# Tuning a minibinder against a Chloroflexota ribonuclease HI family protein

The starting design was a 67-residue, three-helix minibinder. Its first helix lay against the N-terminal helices of the target, a ribonuclease HI family protein from Chloroflexota, while its other two helices touched both that region and the target's C-terminal part.

Target: MEFDELWQAIQALDPGEKQELFERLKAEIGEEAGEQAKTPSFLKQSFTVSDAAWEDEADYVILFDGGSEGNPGPGYGSYLLKTRSGRKRITRLEFGEATSNEAEYKTLLAALTELVEEIERAGKSPAEFTVEVRGDSALVVNQVLGRWKAKEPRLKALRDEARRLLSRFKAHRVLKVPREEVKAELGH

Starting binder: QLNLSLEERKERAGRVYLILKDLAKSGVITEDEAEEYFAAFLKRQGIEPDDDLFDEYNEKFDRYYRR

This is the structural model for those sequences.
Amino acid sequence: MEFDELWQAIQALDPGEKQELFERLKAEIGEEAGEQAKTPSFLKQSFTVSDAAWEDEADYVILFDGGSEGNPGPGYGSYLLKTRSGRKRITRLEFGEATSNEAEYKTLLAALTELVEEIERAGKSPAEFTVEVRGDSALVVNQVLGRWKAKEPRLKALRDEARRLLSRFKAHRVLKVPREEVKAELGH
Amino acid sequence: QLNLSLEERKERAGRVYLILKDLAKSGVITEDEAEEYFAAFLKRQGIEPDDDLFDEYNEKFDRYYRR
Repeated sequence: MEFDELWQAIQALDPGEKQELFERLKAEIGEEAGEQAKTPSFLKQSFTVSDAAWEDEADYVILFDGGSEGNPGPGYGSYLLKTRSGRKRITRLEFGEATSNEAEYKTLLAALTELVEEIERAGKSPAEFTVEVRGDSALVVNQVLGRWKAKEPRLKALRDEARRLLSRFKAHRVLKVPREEVKAELGH
Repeated sequence: QLNLSLEERKERAGRVYLILKDLAKSGVITEDEAEEYFAAFLKRQGIEPDDDLFDEYNEKFDRYYRR
């Protein structure tokens, strides 16, 4: 079925018919008889990552979200920087021409760069602190953690820089979080 | 039957992506559900997720949902 035909067919469905379509897709993916494939284990592993077993809240938390209008198109992003004391700051960004994945990475890089600079302006080193990064981009989170390949040279360079900045901290973790958390904190 | 080329499997994945994103946009499922099931579909098809693939699929989606 061509994309034009598929799109027209989907637009003709009411919410009940769309729900039925979703149930058929689930059956095709892994809702087979005798299987409990409701949530594949690799999905949970992909979206929940920790490189350290921390019992305490991190010294700094970054929550980031980026995107573009088109792919590529005008790129944008927002991040929250939160301290252990609960002080929060939100920053909003525009990047010009970008893909959505580039915008996600550039937002993360802006947040990490500002955090490192803020720590250094206070006369301290990132190596004294822990940082937790939260995002709703499975691709960015998993590429930074090395679970997914980064083939595009520009994304590979952005990933490598994010890893370099993260490695300056005492310890770090990178977590995939639900879109609802992103919306609640960043106002989208 | 099971001998579809990688390109044929990727084209099928593009159609599934369009469906899941539309279901999420219309509120039938959440964005997180759409991501979960699409990742599972890619795994079943033997397709490794990467940046080129997601950019390609997003371009197809944006073509139909100009915003």

All structures and binding effects here, however plausible, were computed rather than measured. Each step was compared with the parent, the best design up to that point. Residues belong to the binder unless labelled as the target's.

## Step 1: Arg15 to Leu, Lys43 to Ile, Asp50 to Trp

This form of the binder was predicted to grip the target less tightly, and it was dropped. In the parent, Arg15 had rested on target Phe3 and Leu6, Asp50 had formed a salt bridge with target Lys151, and Lys43 had no steady partner. Losing the bridge may have mattered, but the variant could not be placed reliably enough to tell.

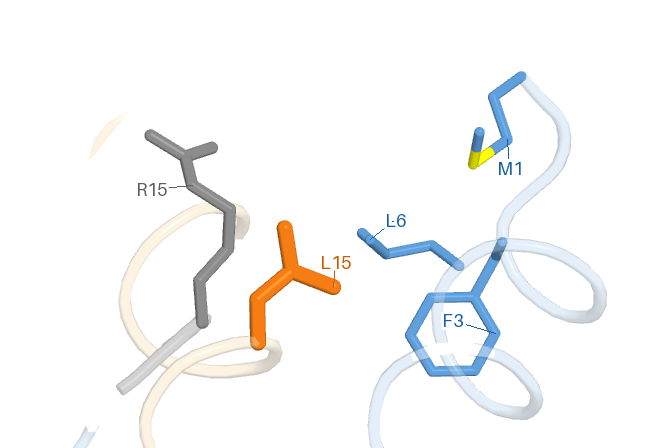
Arg15 to Leu beside target Met1, Phe3 and Leu6, with the old side chain gray, the new one orange and target residues blue. Throughout, dashed lines are the polar contacts of just the one model drawn; a bond that most other predictions lack is treated as absent in the text.

## Step 2: Glu36 to Trp, Lys60 to Leu

Here the two replacements kept predicted binding steady, so the parent stayed. Position 36, in helix 2, traded target Leu43 for target Pro40. Leu60, in helix 3, lay against target Phe3 as lysine had, suggesting that this contact needed hydrocarbon more than charge.

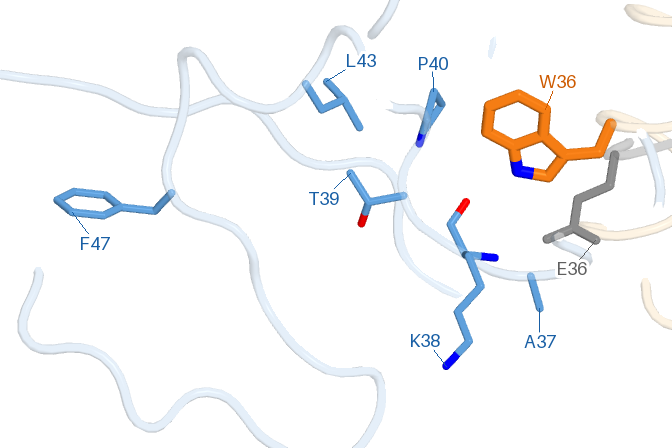
Glu36 to Trp near target Pro40 and Leu43.

## Step 3: Leu23 to Phe, Asp62 to Glu

As far as binding the target goes, this pair was predicted to be neutral, and it was not kept. Phe23 retained leucine's contacts with target Lys18 and Phe22 and reached target Leu21, but Ile19 lost that same residue, perhaps an even trade. Asp62 had only grazed target Asn71, and Glu62 found no lasting partner.

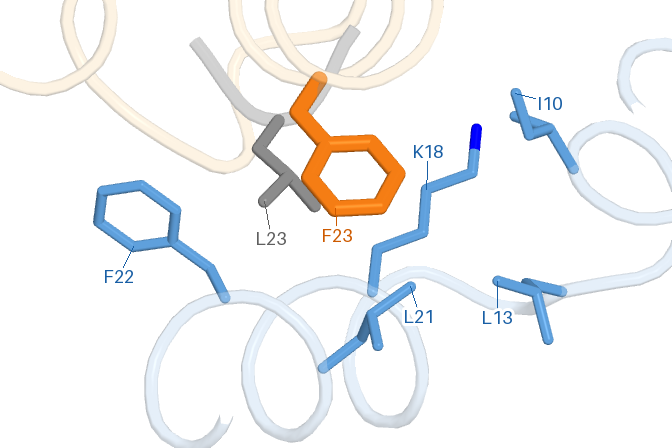
Leu23 to Phe with target Lys18, Leu21 and Phe22.

## Step 4: Asp22 to Glu, Ser26 to Trp, Ile29 to Tyr

The resulting binder had a weaker predicted grip and was discarded. Asp22 had hydrogen-bonded to target Gln11 and paired with target Lys18, which Ser26 brushed, while Ile29 sat in a loop against target Phe22. All three side chains grew, so crowding was possible, though there was no trustworthy pose to confirm it.

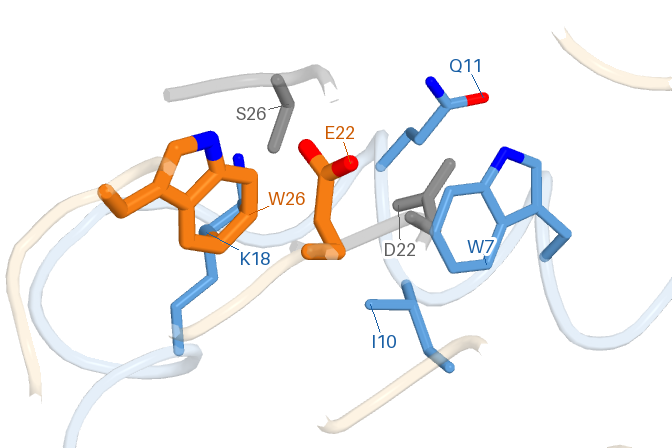
Asp22 to Glu and Ser26 to Trp near target Trp7, Ile10, Gln11 and Lys18.

## Step 5: Ile29 to Thr, Lys60 to Ile

Here the replacements lowered predicted binding, and the parent stood. The variant's position on the target was uncertain. Since position 60 had already accepted leucine, the likelier culprit was Thr29, smaller and more polar than the isoleucine that had covered target Phe22.

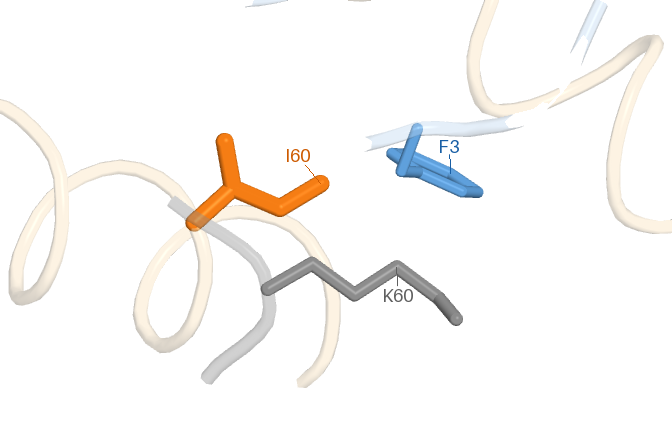
Lys60 to Ile beside target Phe3, with the variant laid onto the parent's pose.

## Step 6: Ala39 to Leu

For predicted binding, Ala39 to Leu was highly beneficial, and this variant became the parent. Alanine, in helix 2, had scarcely reached target Phe42, whereas leucine packed against target Trp148. The larger nonpolar side chain probably filled empty space beside the indole ring. Elsewhere, Glu31 gained a salt bridge to target Arg179 and Asp32 lost one to target Lys176.

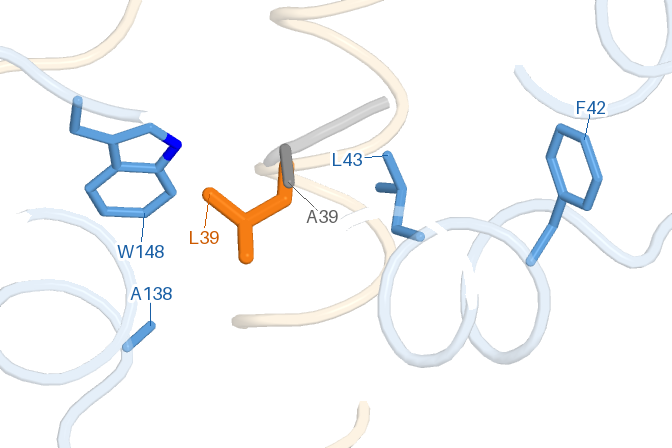
Ala39 to Leu among target Phe42, Leu43, Ala138 and Trp148.

## Step 7: Leu20 to Phe, Tyr37 to Met

This version was modelled as holding the target less tightly and was set aside. Phe20 added target Ile29 to leucine's partners, target Phe22 and Leu25. Met37 touched target Phe22, Lys26 and Ile29, just as tyrosine had. Some contacts shifted elsewhere, but none clearly explained the decline.

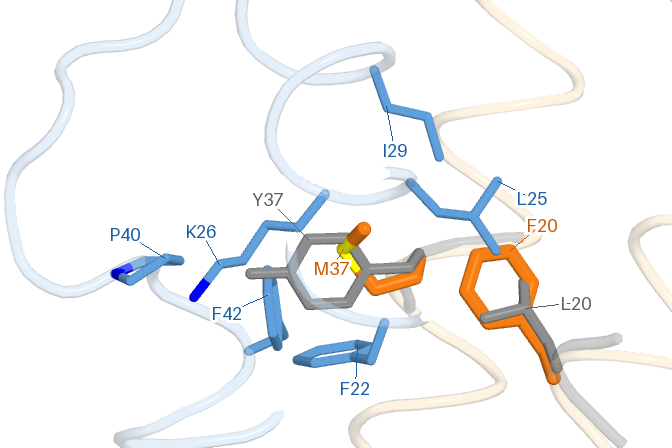
Leu20 to Phe and Tyr37 to Met against target Phe22, Leu25, Lys26 and Ile29.

## Step 8: Arg15 to Lys, Asp22 to Tyr, Lys60 to Arg

Together these raised predicted binding, and all three were carried forward. Tyr22 gave up aspartate's hydrogen bond and salt bridge but spread across target Trp7, Ile10, Gln11 and Lys18, a surface with plenty of carbon for a ring to cover. Lys15 kept arginine's packing and added a hydrogen bond to the backbone of target Met1. Arg60 stayed on target Phe3. The credit could not be divided.

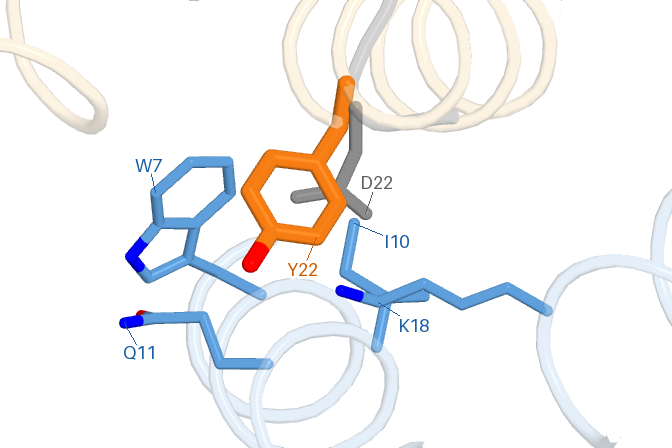
Asp22 to Tyr with target Trp7, Ile10, Gln11 and Lys18.

## Step 9: Arg44 to Phe, Arg60 to Ile, Tyr64 to Phe

In terms of predicted binding, this trio was neutral, leaving the parent in place. Phe44 still touched target Glu32 and Ala33, without arginine's salt bridge or backbone hydrogen bonds. Phe64 lost tyrosine's hydrogen bonds to target Asp4 but still packed on target Phe3, Asp4 and Trp7, and Ile60 remained on target Phe3. Those polar links appeared dispensable when packing persisted.

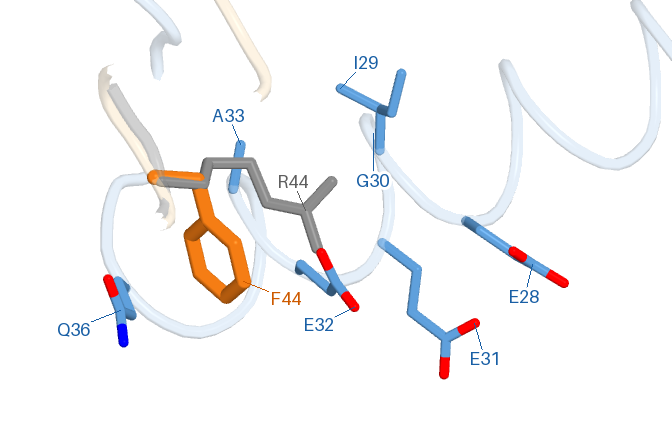
Arg44 to Phe near target Ile29, Glu32 and Ala33.

## Step 10: Leu23 to Met, Ile29 to Phe, Glu36 to Trp

This form was predicted to grip far less tightly and was rejected, with no dependable pose. Leu23 and Ile29 had shared target Phe22, and Glu36 had touched target Leu43. Trp36 had been tolerated in step 2, whereas every variant altering Ile29 had fared poorly, which cast suspicion on Phe29 without isolating it.

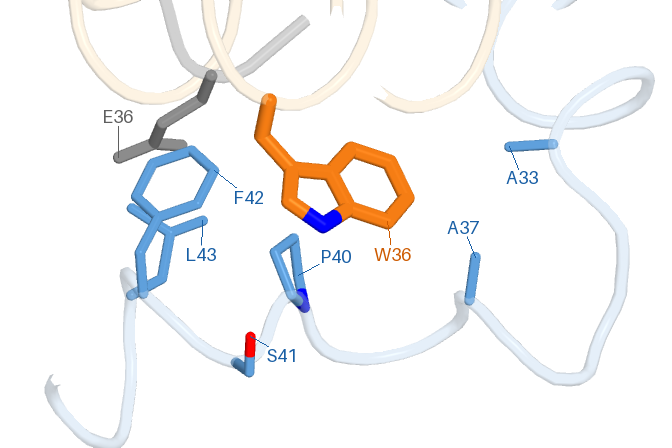
Glu36 to Trp near target Pro40, Phe42 and Leu43.

## Step 11: Leu18 to Ile, Asp32 to Tyr, Tyr64 to Leu

Here predicted binding fell sharply, and the parent was retained. Position 32 left target Pro178 and Arg179 for target Gln36, Ala37 and Pro40, and Glu31 also lost target Arg179, suggesting that helix 2 had shifted. Ile18 swapped target Leu6 for Phe3, while Leu64 no longer covered target Phe3.

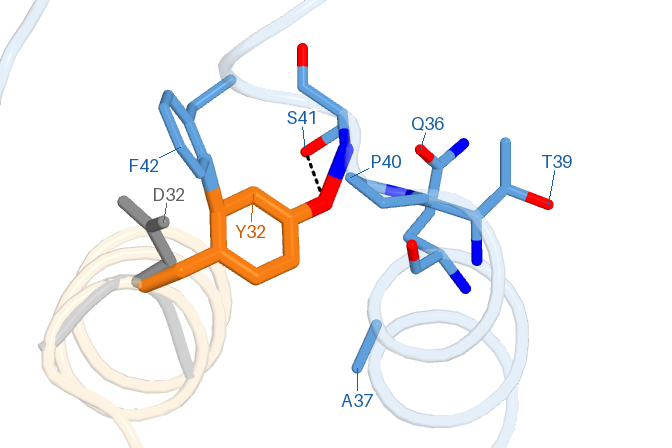
Asp32 to Tyr near target Gln36, Ala37 and Pro40, with the old binder laid onto the new pose.

## Step 12: Glu11 to Gly, Glu31 to Thr

As for binding, this pair was computed to be strongly detrimental, and it was dropped. Short, neutral Thr31 lost glutamate's salt bridges to target Arg179 and Lys183. Gly11 removed a like-charge encounter with target Glu2, but also most of the contact with target Phe3, and glycine tends to loosen helices. Either replacement could have been costly.

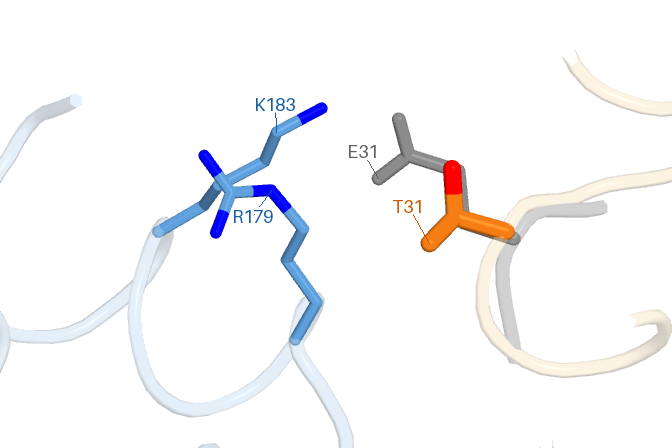
Glu31 to Thr facing target Arg179 and Lys183.

## Step 13: Tyr22 to Asp, Arg44 to Lys

The doubly changed binder had a looser predicted hold and was not adopted. Asp22 regained its polar links to target Gln11 and Lys18 at the expense of the ring's broad packing. Lys44 kept only a hydrogen bond to the backbone of target Glu28. This fitted a preference for Tyr22, although the packing lost at position 44 might also have counted.

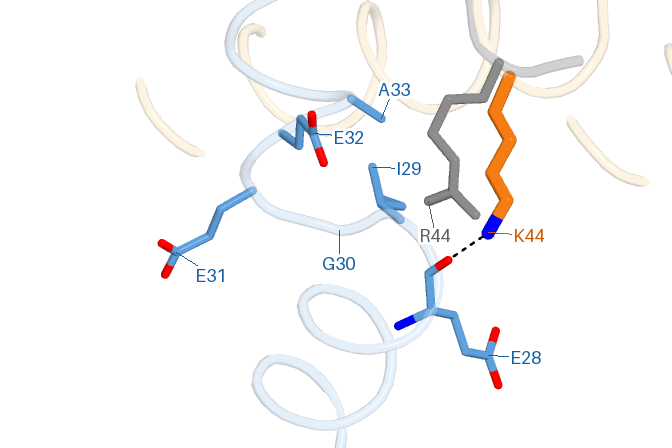
Arg44 to Lys near target Glu28, Ile29, Glu32 and Ala33.

## Step 14: Glu48 to Gln, Asp50 to Glu, Tyr65 to Ile

Here the replacements greatly lowered predicted binding, so the parent remained. Glu50 preserved the salt bridge to target Lys151, Ile65 still met target Trp7, and Gln48 lost only glancing contacts with target Arg147 and Lys149. These modest differences did not account for so large a drop.

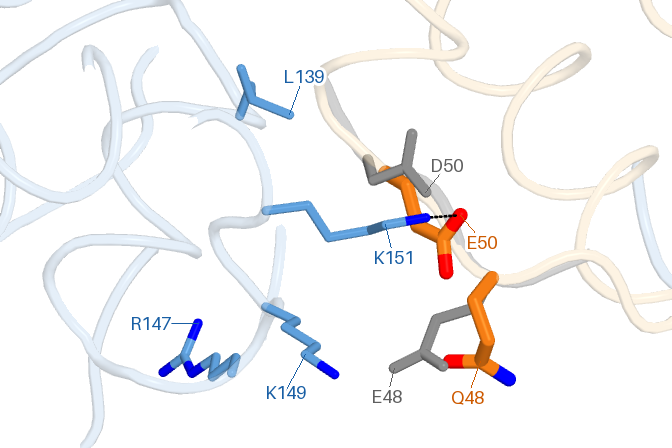
Asp50 to Glu and Glu48 to Gln near target Arg147, Lys149 and Lys151.

## Step 15: Lys15 to Phe, Asp32 to Asn, Tyr64 to Arg

For predicted binding, this set was very detrimental and was discarded. It removed the amine that had bonded to target Met1, the negative charge near target Arg179, and the ring against target Phe3 and Trp7. Without a credible pose, their effects could not be separated.

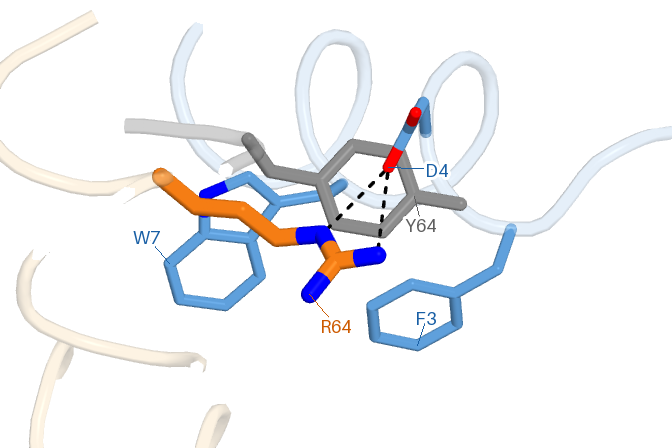
Tyr64 to Arg beside target Phe3, Asp4 and Trp7.

## Step 16: Asp52 to Val, Phe54 to Leu

This form was predicted to grip more tightly and became the parent. Asp52, in helix 3, had sat close to the like charge of target Glu152, whereas neutral Val52 packed against target Lys151 and Glu152. Leu54 only skimmed target Leu139 and Trp148, giving up phenylalanine's packing on the latter. Reduced repulsion was a plausible cause, though Asp51 now lay near target Glu152 and neither replacement was tried alone.

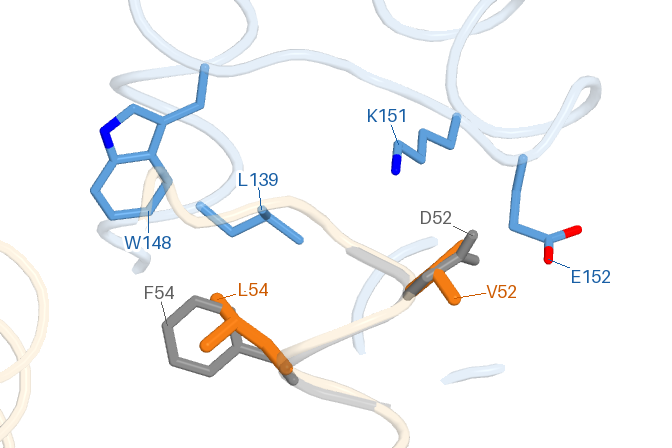
Asp52 to Val and Phe54 to Leu with target Leu139, Trp148, Lys151 and Glu152.

## What the target wants from a binder

The best design carried Lys15, Tyr22, Leu39, Val52, Leu54 and Arg60. It had a confidently modelled interface and was predicted to bind far better than the start.

Final binder: QLNLSLEERKERAGKVYLILKYLAKSGVITEDEAEEYFLAFLKRQGIEPDDVLLDEYNERFDRYYRR

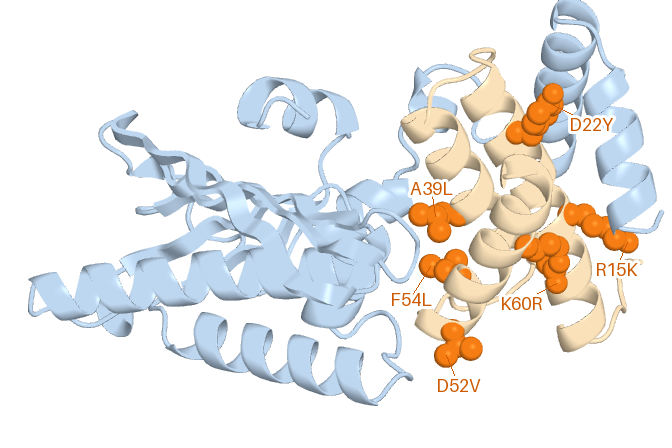
The final complex, with the target pale blue, the binder pale orange and side chains that differ from the start as orange spheres.

The predictions favored broad nonpolar contact. The clearest case, and the only replacement tested alone, was Leu39 against target Trp148. Aromatic rings at 22 and 64 suited the surface around target Trp7, while Leu20, Leu23, Ile29 and Tyr37 surrounded target Phe22. Position 60 accepted either charged or aliphatic side chains against target Phe3.

Around that packing, the favored designs had Lys15 by target Met1, acids at 31 and 32 near target Arg179, Asp50 at target Lys151, and a neutral residue at 52 beside target Glu152. On the evidence of combined replacements, the predictions argued against changing Ile29, removing the ring at 64 or the acids at 31 and 32, and putting a nonpolar residue at 15.